The target is a family 113 glycoside hydrolase from Streptomyces, possibly represented here by a single domain.

Target sequence: MDVIGIDAYWPLSEAPTRDTARLRRAWQPIRQELAAFARAQDRRVLFTEAGYVSQRGATTAPYSWTVSREPAPDEQAAAYRALLDSFTGRDWWAGVCWWMWDDWPDSGETPARLAYTPHGKPAEAVLREKWGAAQGTR

Starting nanobody (VHH), numbered sequentially rather than by an antibody scheme: EVQLVESGGGLVQAGGSLGLSCSASGLDSISHQMGWYRQAPGKQREFVARIFLTTYTQYADTVKGRFTISRDNAKNTVYLQMNSLKPEDTAVYYCSSRRGRRGEYWGQGTLVTVSS

Folding the sequences together gives this model.
Amino acid sequence: MDVIGIDAYWPLSEAPTRDTARLRRAWQPIRQELAAFARAQDRRVLFTEAGYVSQRGATTAPYSWTVSREPAPDEQAAAYRALLDSFTGRDWWAGVCWWMWDDWPDSGETPARLAYTPHGKPAEAVLREKWGAAQGTR
Amino acid sequence: EVQLVESGGGLVQAGGSLGLSCSASGLDSISHQMGWYRQAPGKQREFVARIFLTTYTQYADTVKGRFTISRDNAKNTVYLQMNSLKPEDTAVYYCSSRRGRRGEYWGQGTLVTVSS
């Protein structure tokens, strides 16, 4: 495999936010370091996992499924958009495997409305927009 | 499996400095968050510092400006430089590692004693 897999759960903020521009700015130094890493290794980078719960504060601790228990699908959507805006189209970036699409979280731990799934939430529309834009050039 | 081994603990006078290191094995250093926590006698373990990648750092308010976390990806080693030490910094310091959503791995700890 000519890619390096990374679980991309880096915090993007110190407080809850739905400000996509702020989240893109937080990605800039991370992206610069990853680009340098990809060049040094002569390999591409695949985000083997990334995701954000639809809870207030998801951008502060994306690896956590129990951040606040306060619904925030708009924060989730902003995080999805900021990641895709920051990486789509870079030749050293091989893509992202989102955690996770299924409506059921791990056995009873987090209800779907507070879970990682973007299904039925504004983040789903972000994915459709970005996927459609990529296909639109064909 | 991830294994973490701390070193560098010891006795130091207040106002002094001490450097800790944590050697890690069984990890992809770029993927893992690395960090330091500490536990003083009779208290809960508390966050000290963590580093994502090599440049993105976070610190507890009580150590900001005095402690610096860094890492050397080639050596799979994370460091904690502790300056301007105070008696309240006395604790067992634990290295930690987290990959993604999984739980944290912990070292055995190294004792730092700051004498007044």

All structures and binding effects described here are computed predictions, and none has been measured.

The first mutant carries R98M in CDR3 and comes out behind in the prediction, relative to the starting nanobody. Arg98 lies against the target's Tyr63, whereas no reliable binding mode emerges with methionine. Methionine keeps a long, flexible chain but lacks the charged guanidinium group, which may be what suits the aromatic neighbor. The starting nanobody remains the template, the leading design on which each mutant is built and against which it is judged.

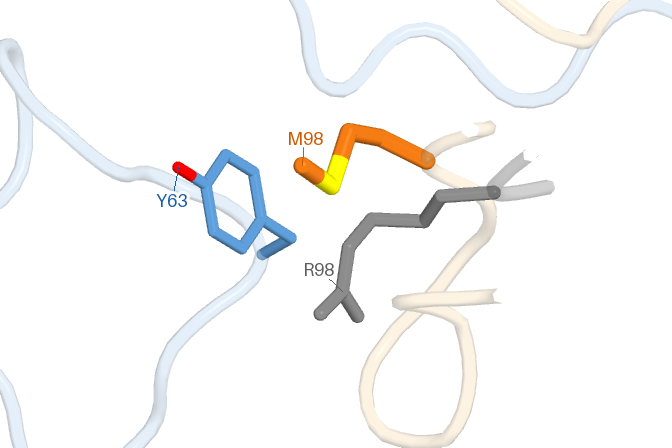
R98M beside target Tyr63, with the old side chain in gray, the new one in orange and target residues in blue. In every panel, a dashed line is a polar contact in that particular model; the text counts only contacts that most of the models share.

L53A, in CDR2, underperforms in silico and is discarded. Leu53 rests against Trp10, Ile30 and Glu33 of the target, and the alanine mutant cannot be placed with confidence. A methyl group presumably gives up that nonpolar contact while offering nothing in exchange.

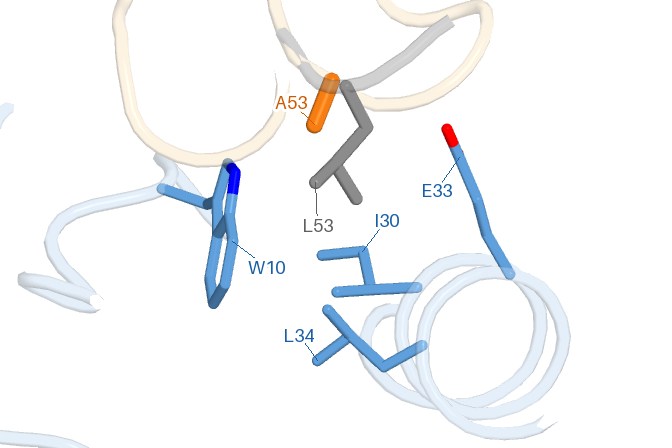
L53A with target Trp10, Ile30, Glu33 and Leu34.

With R101Y in CDR3, the modelled interaction gets weaker. Arg101 sits among the target's Tyr9, Tyr63, Trp99 and Tyr116, hydrogen bonds to Tyr9 and forms a salt bridge with Glu49. Tyrosine touches only Trp65 and Trp99 and makes neither polar interaction. A rigid ring seems less able than a flexible polar chain to reach the partners in this aromatic cluster, and arginine stays.

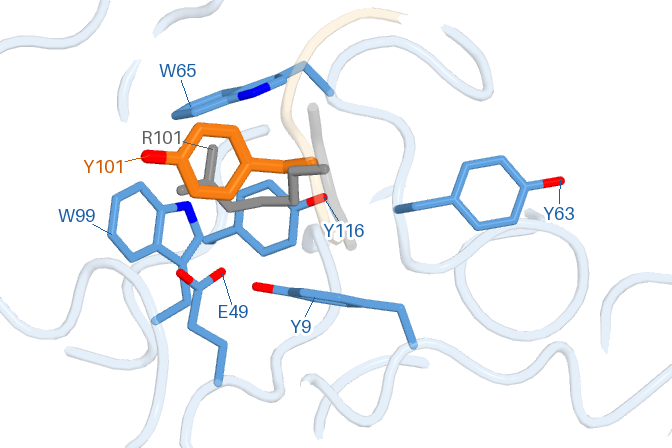
R101Y among target Tyr9, Glu49, Tyr63, Trp65, Trp99 and Tyr116.

The neighboring mutation G100R is far inferior by the score and is rejected. Gly100 only grazes the target's Asp7, Tyr9 and Tyr63, yet with arginine the complex has no dependable model. Although Asp7 offers an opposite charge, there may be no room for a side chain, or the loop may need a backbone conformation that favors glycine.

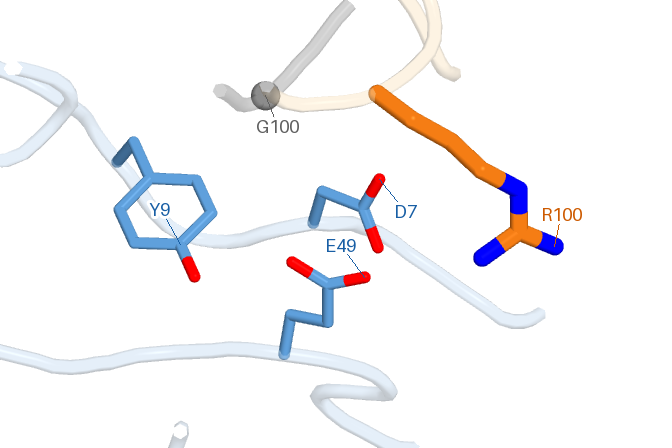
G100R near target Asp7, Tyr9 and Glu49.

G100K comes out far behind in the prediction, so glycine is retained. Its light contacts again give way to an uncertain binding mode. The slimmer cation fares like arginine, which is consistent with a need for space or backbone freedom, although small side chains are untested here.

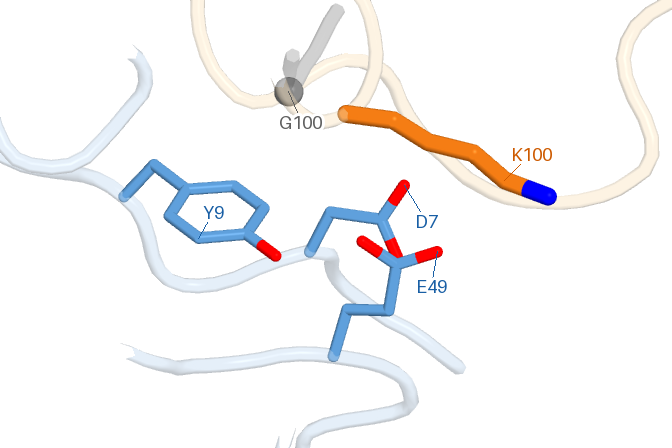
G100K near target Asp7, Tyr9 and Glu49.

The mutant R50Y, in CDR2, underperforms the template in silico and is set aside. Arg50 has only marginal contact with the target's Tyr63. Tyrosine instead leans on target Pro11, and the binder's Tyr56 gains a hydrogen bond to the backbone of target Leu12. These apparent gains do not explain the outcome.

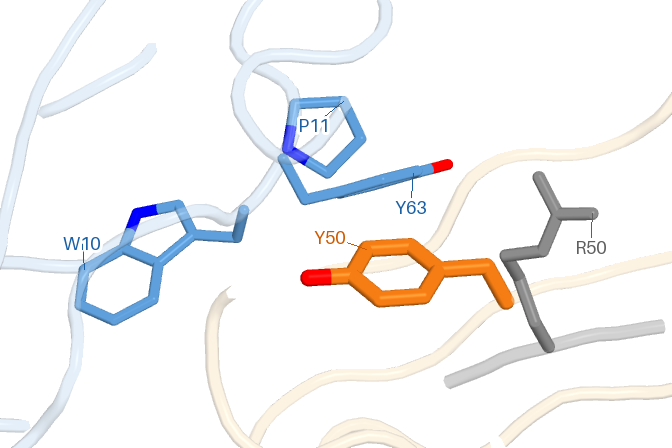
R50Y with target Trp10, Pro11 and Tyr63.

L53P comes out ahead in the prediction and becomes the template. The binder shifts on the target: where leucine met Trp10, Ile30 and Glu33, proline contacts Ile6 and makes a backbone hydrogen bond to Trp10. In CDR1, Ser31 now pairs backbone to backbone with target Asp7, and His32 also hydrogen bonds to that aspartate. The binder's Phe52 gains contact with target Tyr9.

The shift costs the hydrogen bonds from the binder's Thr54 backbone to Glu33, from Tyr56 to the Pro11 backbone and from Arg101 to Tyr9. Unlike alanine, proline restricts the backbone, so the benefit plausibly comes from a CDR2 shape that lets CDR1 settle against the target's strand.

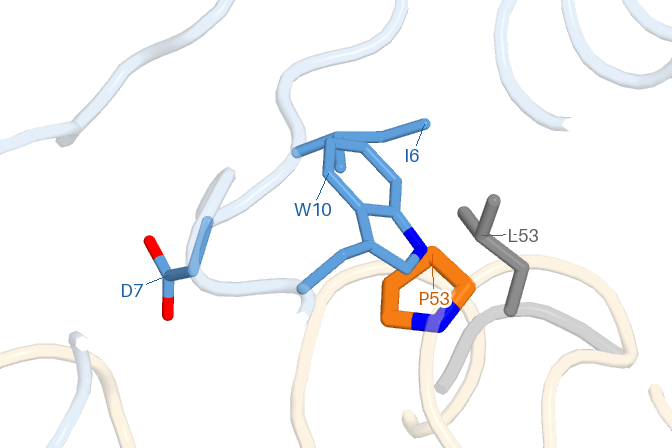
L53P with target Ile6, Asp7 and Trp10, the previous binder being superimposed on the new pose.

On this template, the CDR2 mutation F52W makes the modelled interaction much weaker and is dropped. Phe52 nestles among the target's Tyr9, Trp10, Pro11 and Tyr63, while tryptophan yields no trustworthy arrangement. The larger indole probably exceeds the space between these rings.

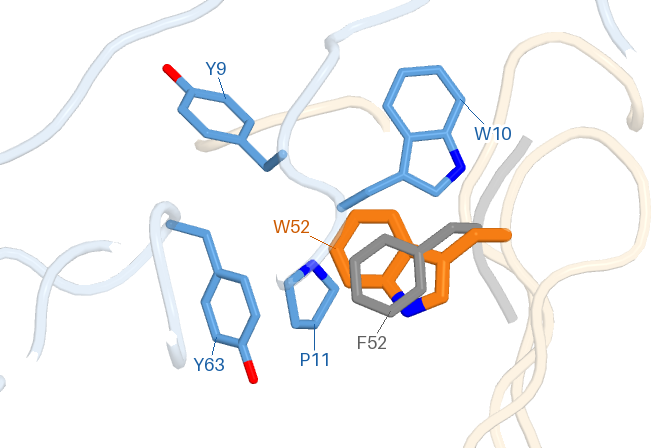
F52W among target Tyr9, Trp10, Pro11 and Tyr63.

F52M is inferior by the score, and phenylalanine stays. Methionine preserves contact with the target's Tyr9, Trp10 and Pro11 but not with Tyr63. Hydrophobicity alone appears insufficient, as a flexible chain does not reproduce the flat surface of a phenyl ring.

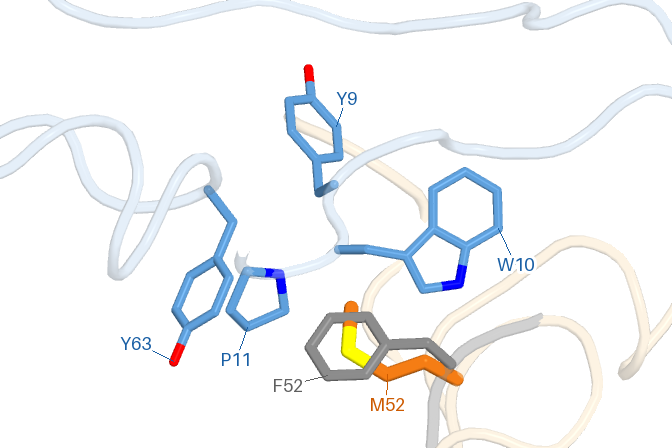
F52M among target Tyr9, Trp10, Pro11 and Tyr63.

T55S, also in CDR2, comes out about level in the prediction, leaving the template unchanged. Serine keeps the hydrogen bond to target Glu33 but loses threonine's close packing against that residue. The methyl group seems to contribute little in this arrangement.

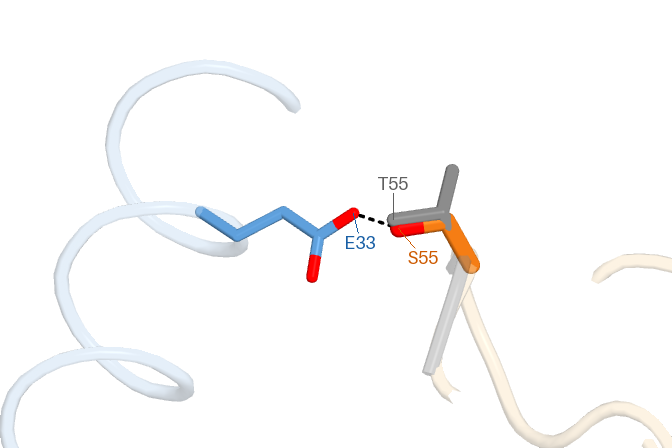
T55S beside target Glu33.

The CDR1 mutant S31D underperforms by a wide margin in silico and is not kept. Ser31 hydrogen bonds to the backbone of target Gly5 and pairs its own backbone with that of Asp7, but with aspartate the binding mode becomes unreliable. A carboxylate cannot donate a hydrogen bond as the hydroxyl can, and it would bring negative charge close to Asp7. Either effect could disrupt the pairing.

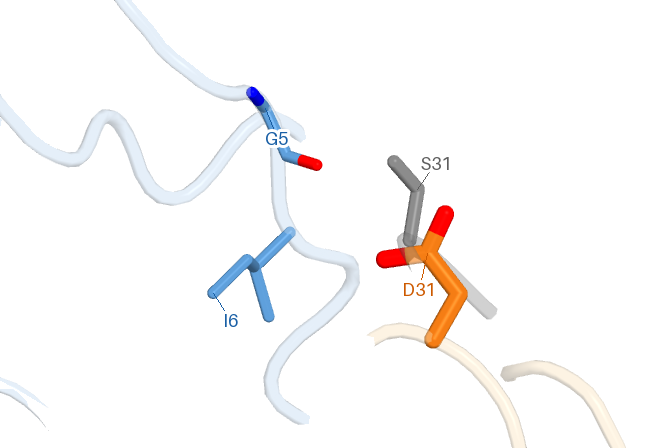
S31D beside target Gly5 and Ile6.

With R99K in CDR3, the modelled interaction is essentially unchanged, and arginine is retained. Arg99 formed a salt bridge with target Asp7 in the starting complex, but in the current template it only skims Asp7 and Glu49. Lysine keeps the charge and a faint contact with Asp7, consistent with a position that is now peripheral.

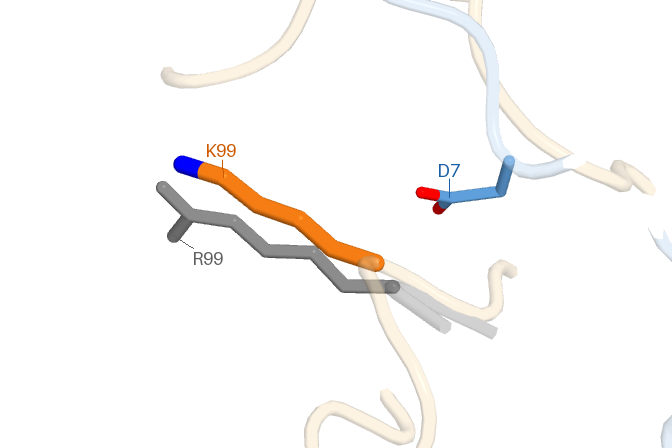
R99K near target Asp7.

R101Q outperforms the template in silico and replaces it. In the shifted complex, Arg101 no longer has its salt bridge. It contacts the target's Tyr9, Trp65, Trp99 and Tyr116, with hydrogen bonds from its backbone to Glu49 and to the backbone of Tyr63. Glutamine keeps these bonds and the packing with Tyr9, Trp99 and Tyr116, and adds hydrogen bonds to Trp65 and Tyr116. Its compact amide, both donor and acceptor, likely fits the cluster's polar groups better than a long cation or the ring tried earlier.

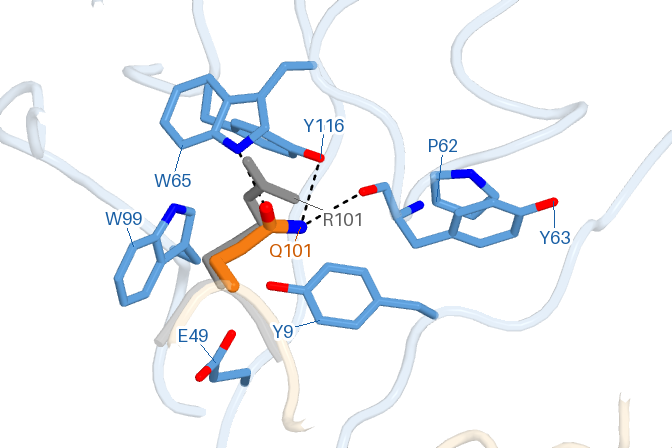
R101Q among target Tyr9, Glu49, Pro62, Tyr63, Trp65, Trp99 and Tyr116.

With T54V in CDR2, the modelled interaction gets stronger, and this mutant becomes the template. Thr54 hydrogen bonds to Glu33 and touches Phe37 on the target's helix. Valine, similar in shape but nonpolar, gives up the bond and contacts both Leu34 and Phe37. Nearby, the binder's Thr55 loses its hydrogen bond to Glu33 but gains a backbone bond to Trp10 and contact with target Ile30, while Ser31 closes against target Ile6. Covering the hydrophobic patch appears to be worth more than bonding to the glutamate.

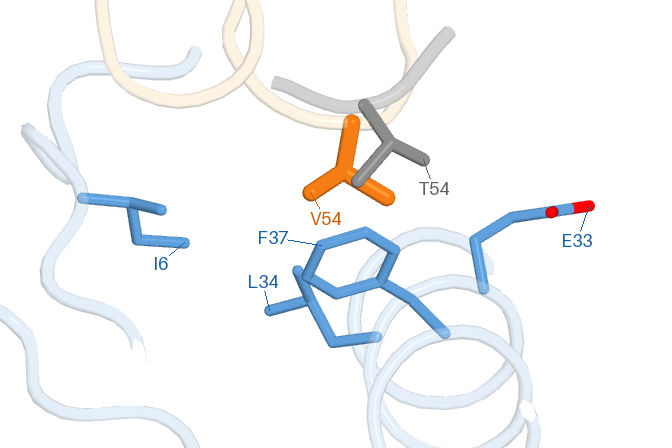
T54V with target Ile6, Glu33, Leu34 and Phe37.

F52L comes out behind in the prediction and is discarded. Of phenylalanine's partners on the target, Tyr9, Trp10, Pro11 and Tyr63, leucine retains only Trp10, and the binder's Arg50 loses a hydrogen bond to Tyr63. Pro53 gains contact with target Asp7 and Gln101 a hydrogen bond to target Trp65, evidently without compensating. Together with tryptophan and methionine, this suggests a site matched to both the size and the flatness of a phenyl ring.

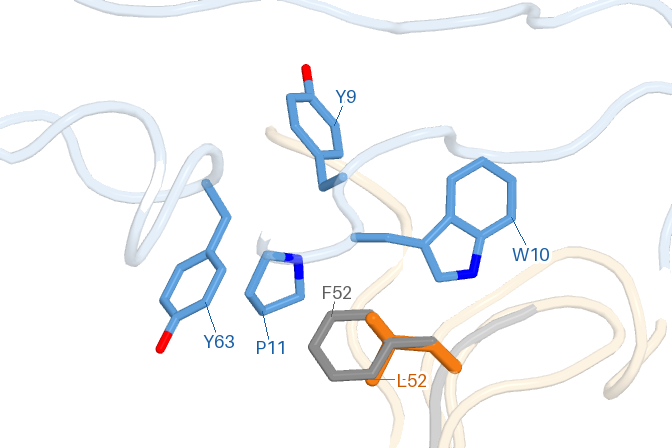
F52L among target Tyr9, Trp10, Pro11 and Tyr63.

The mutant V54E is markedly inferior by the score, so valine stays. Glutamate still touches target Phe37 but loses Leu34. The binder's Pro53 gains packing with Trp10, but the Ser31 contact with Ile6, the Arg50 bond to Tyr63 and the Thr55 backbone bond to Trp10 all disappear. A negative charge is probably unwelcome on a hydrophobic patch beside the target's Glu33.

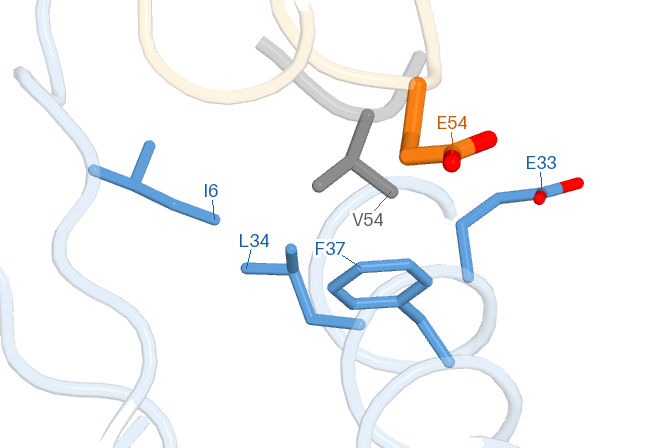
V54E with target Ile6, Glu33, Leu34 and Phe37.

Y56F, in CDR2, performs on a par with the template in silico and is not adopted. Both rings lie against the target's Trp10 and Pro11, and phenylalanine also reaches target Ile30. The hydroxyl therefore seems dispensable in this arrangement.

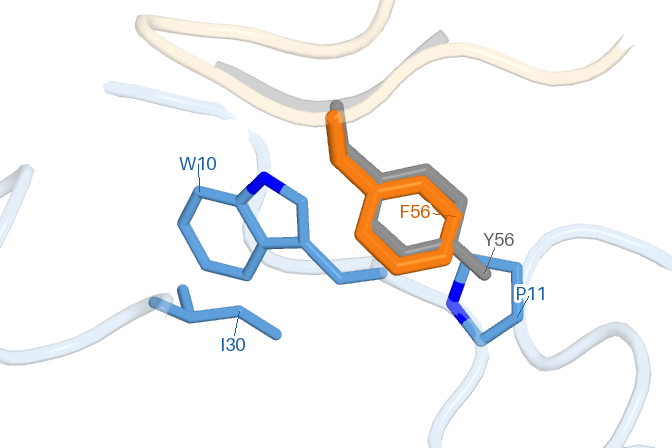
Y56F with target Trp10, Pro11 and Ile30.

The best design overall combines L53P, T54V and R101Q. It comes out far ahead of the starting nanobody in the prediction, and its interface is modelled with confidence.

Final sequence: EVQLVESGGGLVQAGGSLGLSCSASGLDSISHQMGWYRQAPGKQREFVARIFPVTYTQYADTVKGRFTISRDNAKNTVYLQMNSLKPEDTAVYYCSSRRGQRGEYWGQGTLVTVSS

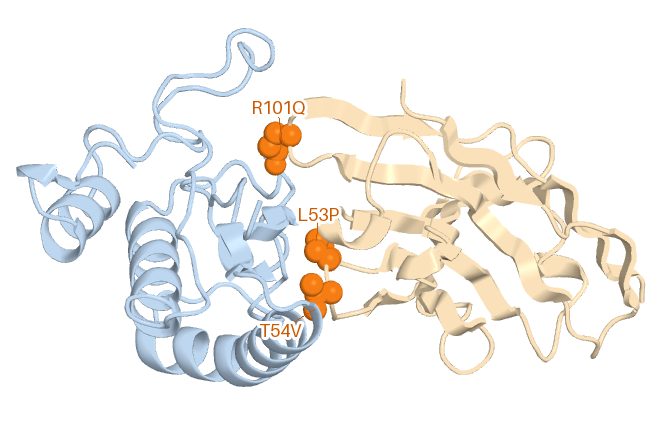
The final complex, with the target in pale blue, the binder in pale orange and side chains that differ from the start as orange spheres.

Against this target, the predictions favor a binder that pairs with the strand from Gly5 to Asp7, covers the nonpolar face of the helix and reaches into the aromatic loops. At the strand, they favor a small, neutral hydrogen-bonding residue at binder position 31, accompanied by His32. In CDR2, they favor phenylalanine at 52 among the target's rings, proline at 53 to shape the loop, and a small hydrophobic residue at 54 against target Leu34 and Phe37. In CDR3, they favor arginine at 98 beside target Tyr63, glycine at 100, and glutamine at 101 among target Tyr9, Trp99 and Tyr116. The unmutated Arg102 supplies the final model's salt bridges to target Asp7 and Glu49. Conservative changes at binder positions 55, 56 and 99 make little predicted difference.

The predictions most strongly disfavor acidic residues at binder positions 31 and 54, long basic side chains at 100 and tryptophan at 52. They also argue against methionine or leucine at 52, alanine at 53, methionine at 98 and tyrosine at 50 or 101.